The binder covers a broad surface of a bacterial DUF6194 family protein: an exposed β-strand, the helical face beside it, and, on the strand's other side, a patch of aromatic side chains bordered by charged loops.

Target sequence: MKRGVYVLTVKEKDGDNDKGSMLNRDNVYRVNVGLRKQTFIKKFGYIPERPPAGKIVKMDYDFTVLDTIIPHPVYAWMSWVCVLNPSDKTFEDFKAMIQESYDFAKEKFNRRKK

Starting minibinder, 73 residues: QELDEDEEEEEEEEELIEEQMRDSRDERDERSPRKRRRVLRILRRIVRWLRKTNSGFVLVERVGGQPFISPLP

Backbone model:
Amino acid sequence: MKRGVYVLTVKEKDGDNDKGSMLNRDNVYRVNVGLRKQTFIKKFGYIPERPPAGKIVKMDYDFTVLDTIIPHPVYAWMSWVCVLNPSDKTFEDFKAMIQESYDFAKEKFNRRKK
Amino acid sequence: QELDEDEEEEEEEEELIEEQMRDSRDERDERSPRKRRRVLRILRRIVRWLRKTNSGFVLVERVGGQPFISPLP
């Protein structure tokens, strides 16, 4: 099976190991992207430790809040970030991070063609 | 050789992302039509913007019923 390089994912439901955003609420979804480590650190101050299976990262954020760019509850240790139900205004801010994730994914893809 | 180690780390991280996408509990297999429309709308907006901005191909796929975007040539 060919493994993809992920720019952005959308999660619509909680999973067994990903319940920190309470996605089973009515009309709630989460948009997720991976940043470069330095960008994540610039925005959030540090890279958190990987949490135990089924748990979320230990960062002082409300992972259920809507329309707010926050660390990814499970994968912030890999410098992933997310936003739940972004408004138009928040989406405009998020575009820069989407672009960075695309550029990073493209670099990874290009290295692997060799 | 630094690239080889980074590449292994990147591949492991991609495996974890894919596993999380497949970790879609199918308790009811119910989809809110309203949520589905909102998700499709935001995906279309993102894809349109990325294709216009980067001149590259952008692929939209699903794993475990959850959509994702990848950069394909």

The binder's second strand pairs with the target backbone at V7, L8 and V10. Its acidic first helix crosses target Y75, W77, M78 and W80, while its second helix runs from target E12 and Y29 to F91 and I98. All structures and binding outcomes here come from computational prediction, and nothing has been measured experimentally. Each trial changes binder residues in the best design so far, the baseline.

Trial 1 is L3E/V39Y/P67M. Binder L3 has no stable contact, V39 sits against target V10, E12 and Y29, and P67 pairs with target V10. The design ranks about level, so the baseline stays. Y39 adds a hydrogen bond to the target V10 backbone but leaves Y29, and M67 keeps the strand pairing without proline's packing. Gains and losses may simply cancel.

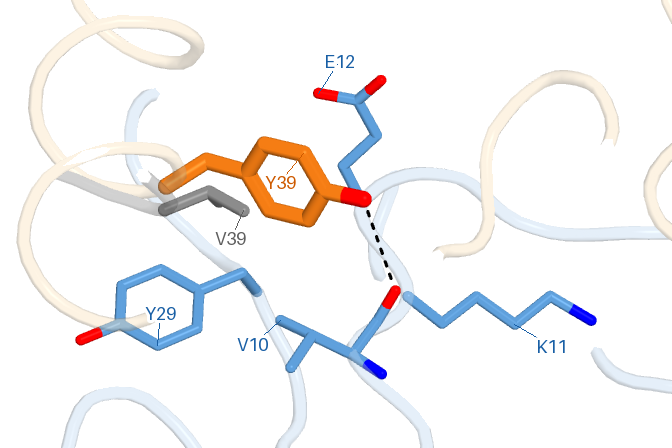
V39Y, with the old side chain gray, the new one orange, and target V10, K11, E12 and Y29 blue. Dashes in these pictures mark polar contacts in a single prediction; the text follows the consensus of the predictions, so the two can differ.

Trial 2, V39S/W49F/F57L, changes the same valine, along with W49, which lies on target K95, I98 and Q99, and loop residue F57, which grazes target Y102. It ranks higher and becomes the baseline. S39 hydrogen-bonds to target E12, F49 keeps tryptophan's partners, and the L57 backbone bonds to target Y102. A small hydroxyl plausibly suits the neighboring carboxylate, though any of these changes could be responsible.

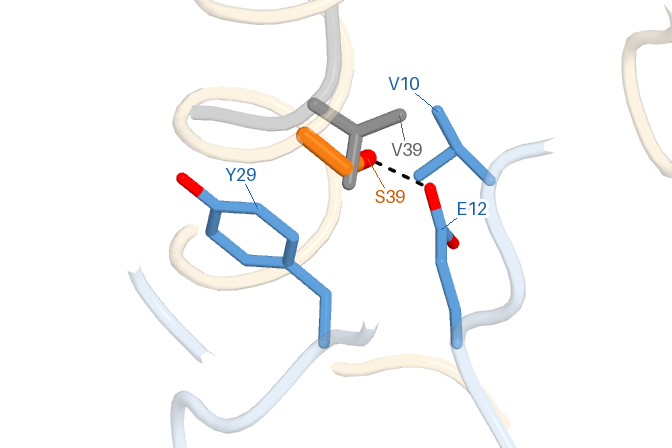
V39S beside target V10, E12 and Y29.

Trial 3 makes two loop changes, D4W/D26E. Binder D4 has no lasting partner, and D26 only brushes target K13. The ranking is essentially unchanged, and neither is kept. W4 finds nothing to hold, while E26 sits near the like-charged target D16, so neither offers an obvious gain.

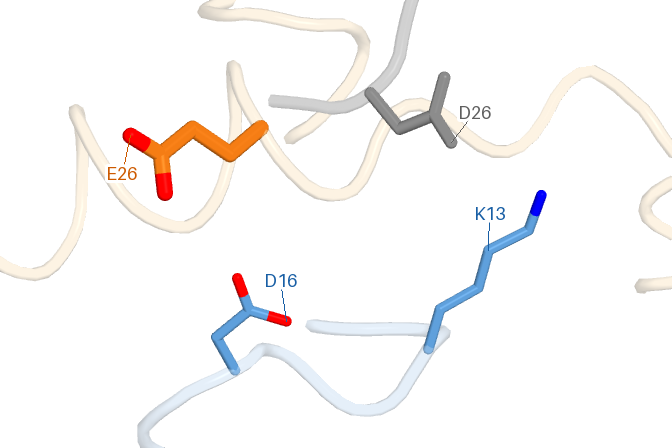
D26E near target K13 and D16.

In trial 4, L16Y/E61A, the first-helix leucine lightly touches target R50 and Y75, and the first-strand glutamate just reaches target Y6. The variant ranks lower. Y16 hydrogen-bonds to target T9 and lies against Y75, M78 and W80, while A61 makes no stable contact. Binder P67 loses a backbone bond to target T9, so accommodating the ring may disturb the paired strand.

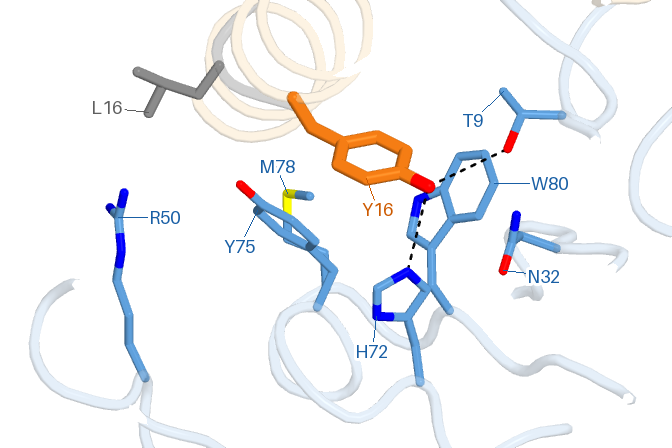
L16Y among target T9, Y75, M78 and W80.

Trial 5 is R31P/P73V. Loop residue R31 forms a salt bridge with target E12, and the terminal P73 rests on target F109. This pair ranks higher and is carried forward. Both new residues keep those neighbors, and binder R36 takes over the salt bridge. Proline may steady the loop leading into the second helix, although its effect cannot be separated from the valine's.

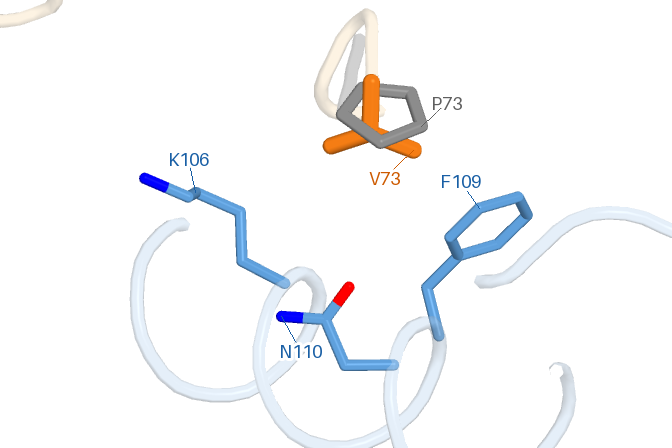
P73V with target K106, F109 and N110.

Trial 6 combines L16I/E30S/S39T. In this baseline L16 nestles against target Y75, M78 and W80, E30 has no regular contact, and S39 bonds to target E12. The result ranks far lower. T39 keeps the bond and adds target V10, and S30 skims target K13, but I16 trades leucine's partners for target W77. A β-branched side chain, less comfortable in a helix, may fit this aromatic patch poorly.

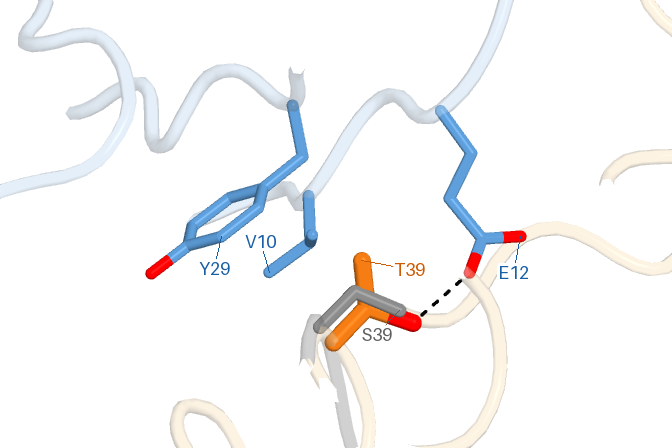
S39T beside target V10, E12 and Y29.

Trial 7, Q20F/E27V/L50R, replaces a glutamine on target Y75, a glutamate grazing target K13, and a second-helix leucine against target I98 and Y102. It ranks far below the baseline. The binder cannot be placed reliably, so there are no new contacts to interpret. Putting a charge into leucine's hydrophobic site is one plausible cause.

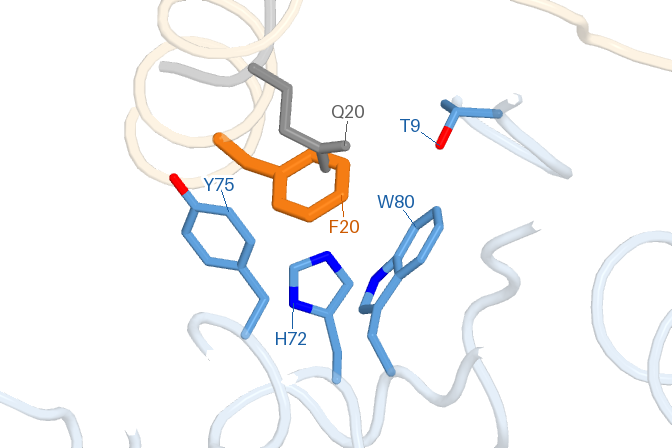
Q20F with target T9, H72, Y75 and W80.

Trial 8 is E12W/R34N/L50K. Binder E12 lies on target W77 and M78, R34 on target N27, and L50 on target I98 and Y102. The design ranks far lower. W12 retains only target M78, N34 hardly reaches N27, and K50 bonds to target Q99 and stays on Y102 but leaves I98. Together with trial 7, this suggests that position 50 needs a nonpolar side chain.

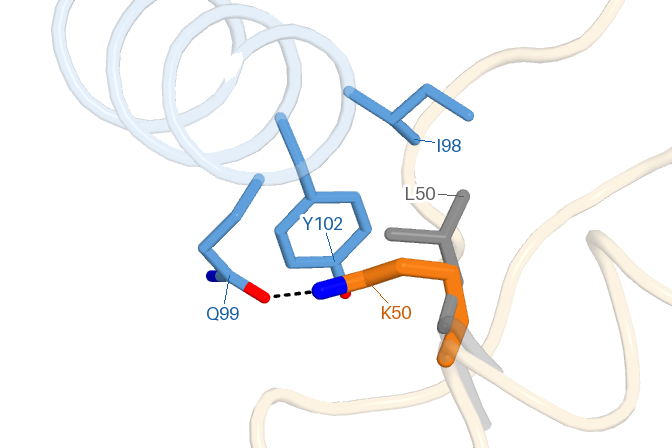
L50K against target I98, Q99 and Y102.

Trial 9, R36M/S70N, changes the arginine bridging to target E12 and a strand serine resting on target Y6. It ranks lower. N70 still meets that tyrosine, whereas M36 scarcely contacts the glutamate. The lost charge pair is the likeliest reason, particularly as binder position 31 no longer supplies an arginine.

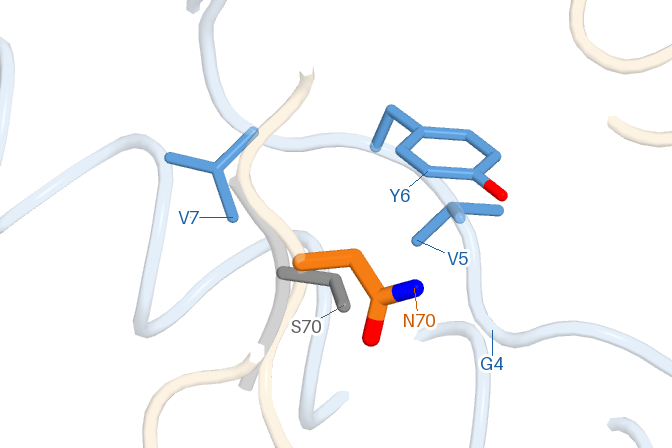
S70N alongside target G4, V5, Y6 and V7.

Trial 10 makes R38H/I42M in the second helix. R38 lightly touches target N27, Y29 and N85, and I42 sits among target Y29, V31, P86 and F91. The design ranks higher and is the new baseline. H38 remains peripheral, and M42 keeps all of isoleucine's partners except V31. Far away, binder D6 and E9 gain salt bridges to target R112. The local contacts do not explain the improvement.

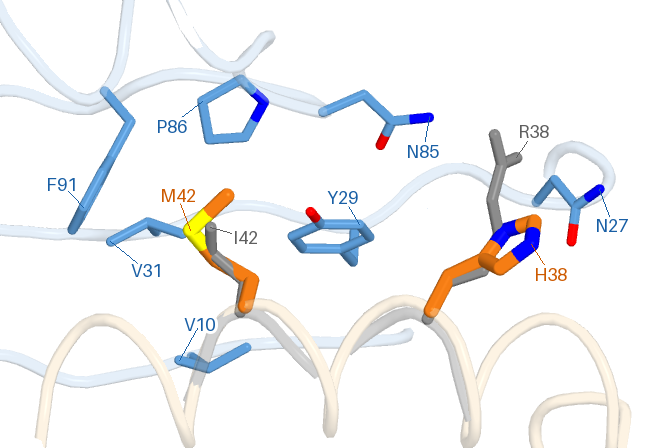
I42M and R38H with target N27, Y29, V31, P86 and F91.

Trial 11 is L16I/H38L/Q66P. L16 occupies the target's Y75, M78 and W80 patch, H38 brushes target N27 and Y29, and Q66 skirts target V10 through K13. This combination ranks far lower. L38 settles more closely on its neighbors and P66 only grazes target V10, while I16 exchanges target W80 for W77. Isoleucine is again a suspect, though proline could also distort the binder's strand.

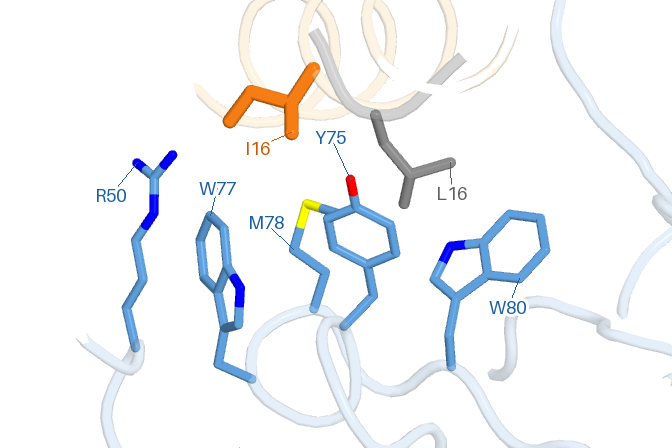
L16I among target Y75, W77, M78 and W80.

Trial 12, L50T/N54Y, alters the leucine on target I98 and Y102 and the nearby loop asparagine, which bonds to target Q99 and touches Y102. It ranks much lower, and the binder shifts on the target. T50 hardly reaches target L8 and I98, while Y54 keeps the Q99 bond and spreads onto I98. Threonine is probably too short to replace leucine, and the added ring may contribute to the shift.

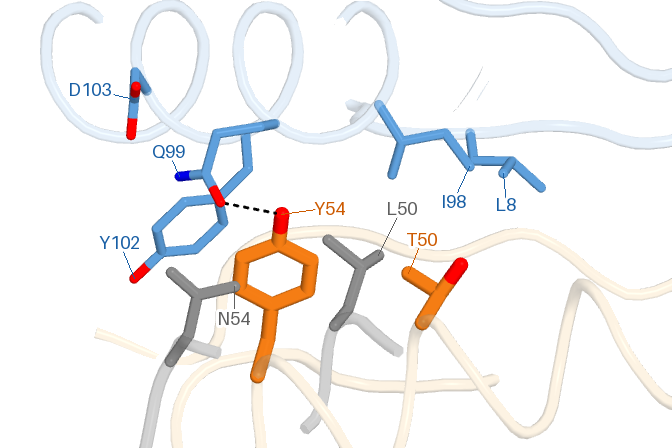
N54Y and L50T with target L8, I98, Q99 and Y102.

Trial 13 brings D23P/F68Y/L72H. D23 forms a salt bridge with target K11, F68 lies over target Y6 and T9, and L72 just meets target Y102. The ranking falls far below the baseline. Y68 keeps the same partners, but P23 and H72 have no stable contact. Proline removes the salt bridge and may disrupt the end of the first helix, making it the leading suspect.

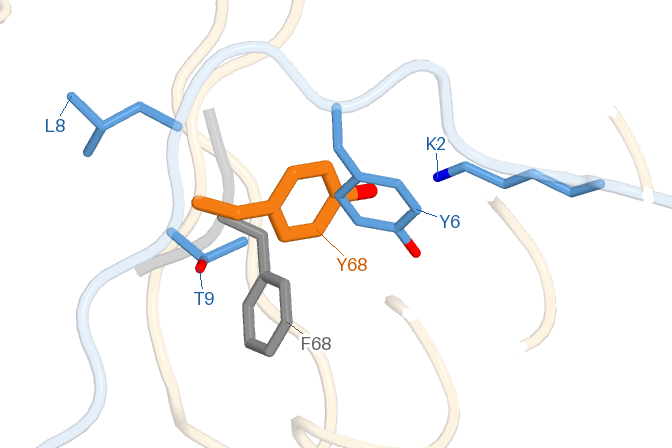
F68Y beside target K2, Y6, L8 and T9.

Trial 14 is M42V/N54H/P71D. M42 contacts target Y29, P86 and F91, N54 bonds to target Q99, and strand residue P71 sits against target Y102, A105 and K106. It ranks far lower. V42 reaches only target Y29, H54 loses the hydrogen bond, and D71 retains only target Y102. Each site gives something up, so the cost may well be shared.

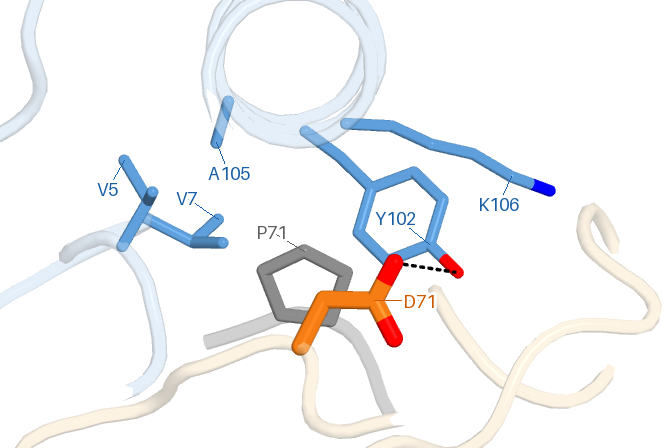
P71D with target V7, Y102, A105 and K106.

Trial 15, E13Q/P71V, changes that same proline and a first-helix glutamate that touches target M78 and forms salt bridges with K108 and R112. The variant ranks lower. V71 gains a backbone bond to target V5 and contacts V7, Y102 and A105, but Q13 keeps only target M78. The missing salt bridges may outweigh the extra strand pairing.

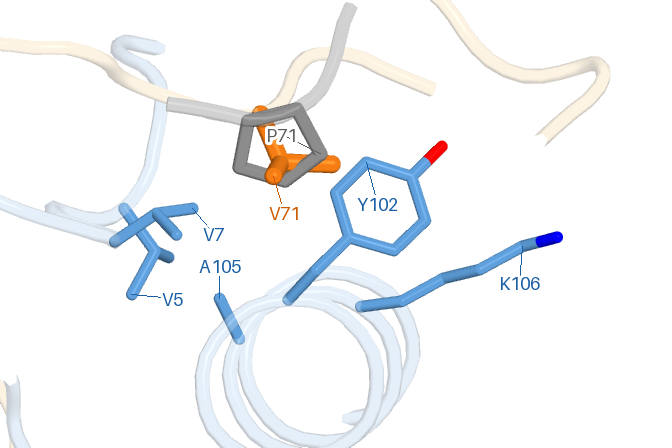
P71V with target V5, V7, Y102 and A105.

Trial 16 is E18I/I69F. Binder E18 has no consistent partner, while I69 pairs with the backbone of target V7 and L8 and leans on L8. The design ranks far lower. I18 picks up target Y6 and F69 preserves the pairing, yet the binder moves as a whole. The ring may be too bulky at this central position.

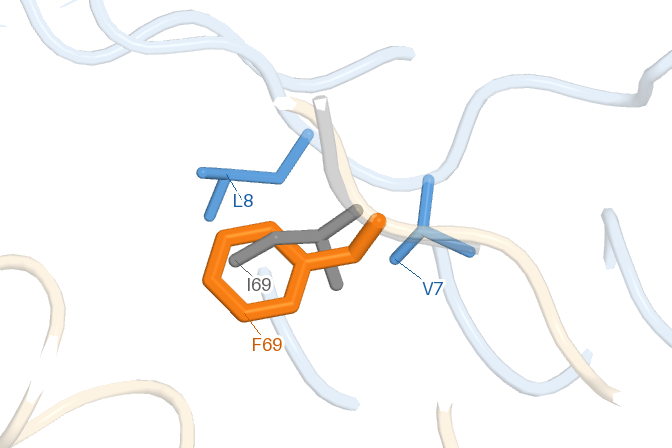
I69F against target V7 and L8.

Trial 17 is E15M/S24A/D29L. E15 forms a salt bridge with target R50, S24 grazes target K13, and loop residue D29 hydrogen-bonds to target N24. It ranks higher, and all three changes are kept. M15 lies along target R50 and W77, and the backbones of A24 and L29 both bond to target K13. Added nonpolar packing and a resettled loop could each contribute.

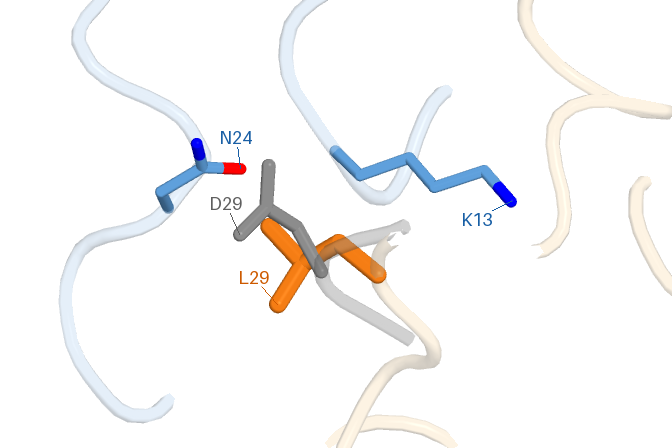
D29L near target K13 and N24.

The trial 17 design is the best overall. It carries E15M/S24A/D29L/R31P/R38H/V39S/I42M/W49F/F57L/P73V, ranks far higher than the start, and has a confidently predicted interface.

Final sequence: QELDEDEEEEEEEEMLIEEQMRDARDERLEPSPRKRRHSLRMLRRIVRFLRKTNSGLVLVERVGGQPFISPLV

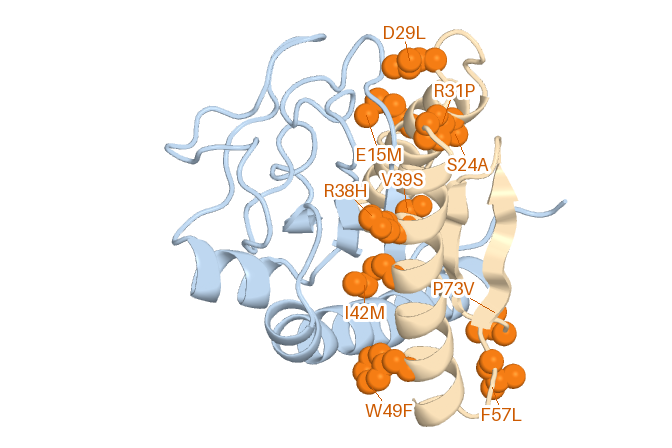
The whole final complex, with the target pale blue, the binder pale orange, and side chains that differ from the start as orange spheres.

Because the changes always come in groups, preferences at single positions remain inferences. The predictions favor a central binder strand paired with target V7, L8 and V10, with isoleucine at 69, an aromatic ring at 68 over target Y6, and proline at 71 against the target helix. On the first helix they favor leucine at 16 and methionine at 15 for the target's aromatic patch, with acidic residues at 13, facing target K108 and R112, and at 23, facing target K11.

Along the second helix, they favor binder R36 and S39 as polar partners for target E12, followed by hydrophobic M42, I46, F49 and L50 across target Y29, F91 and I98, and then binder N54 bonding to target Q99. Designs are predicted to fare worse with a charged or short polar residue at binder position 50, isoleucine or tyrosine at 16, a ring at 54 or 69, valine at 42, proline at 23 or 66, or neutral replacements for the charges at 13 and 36.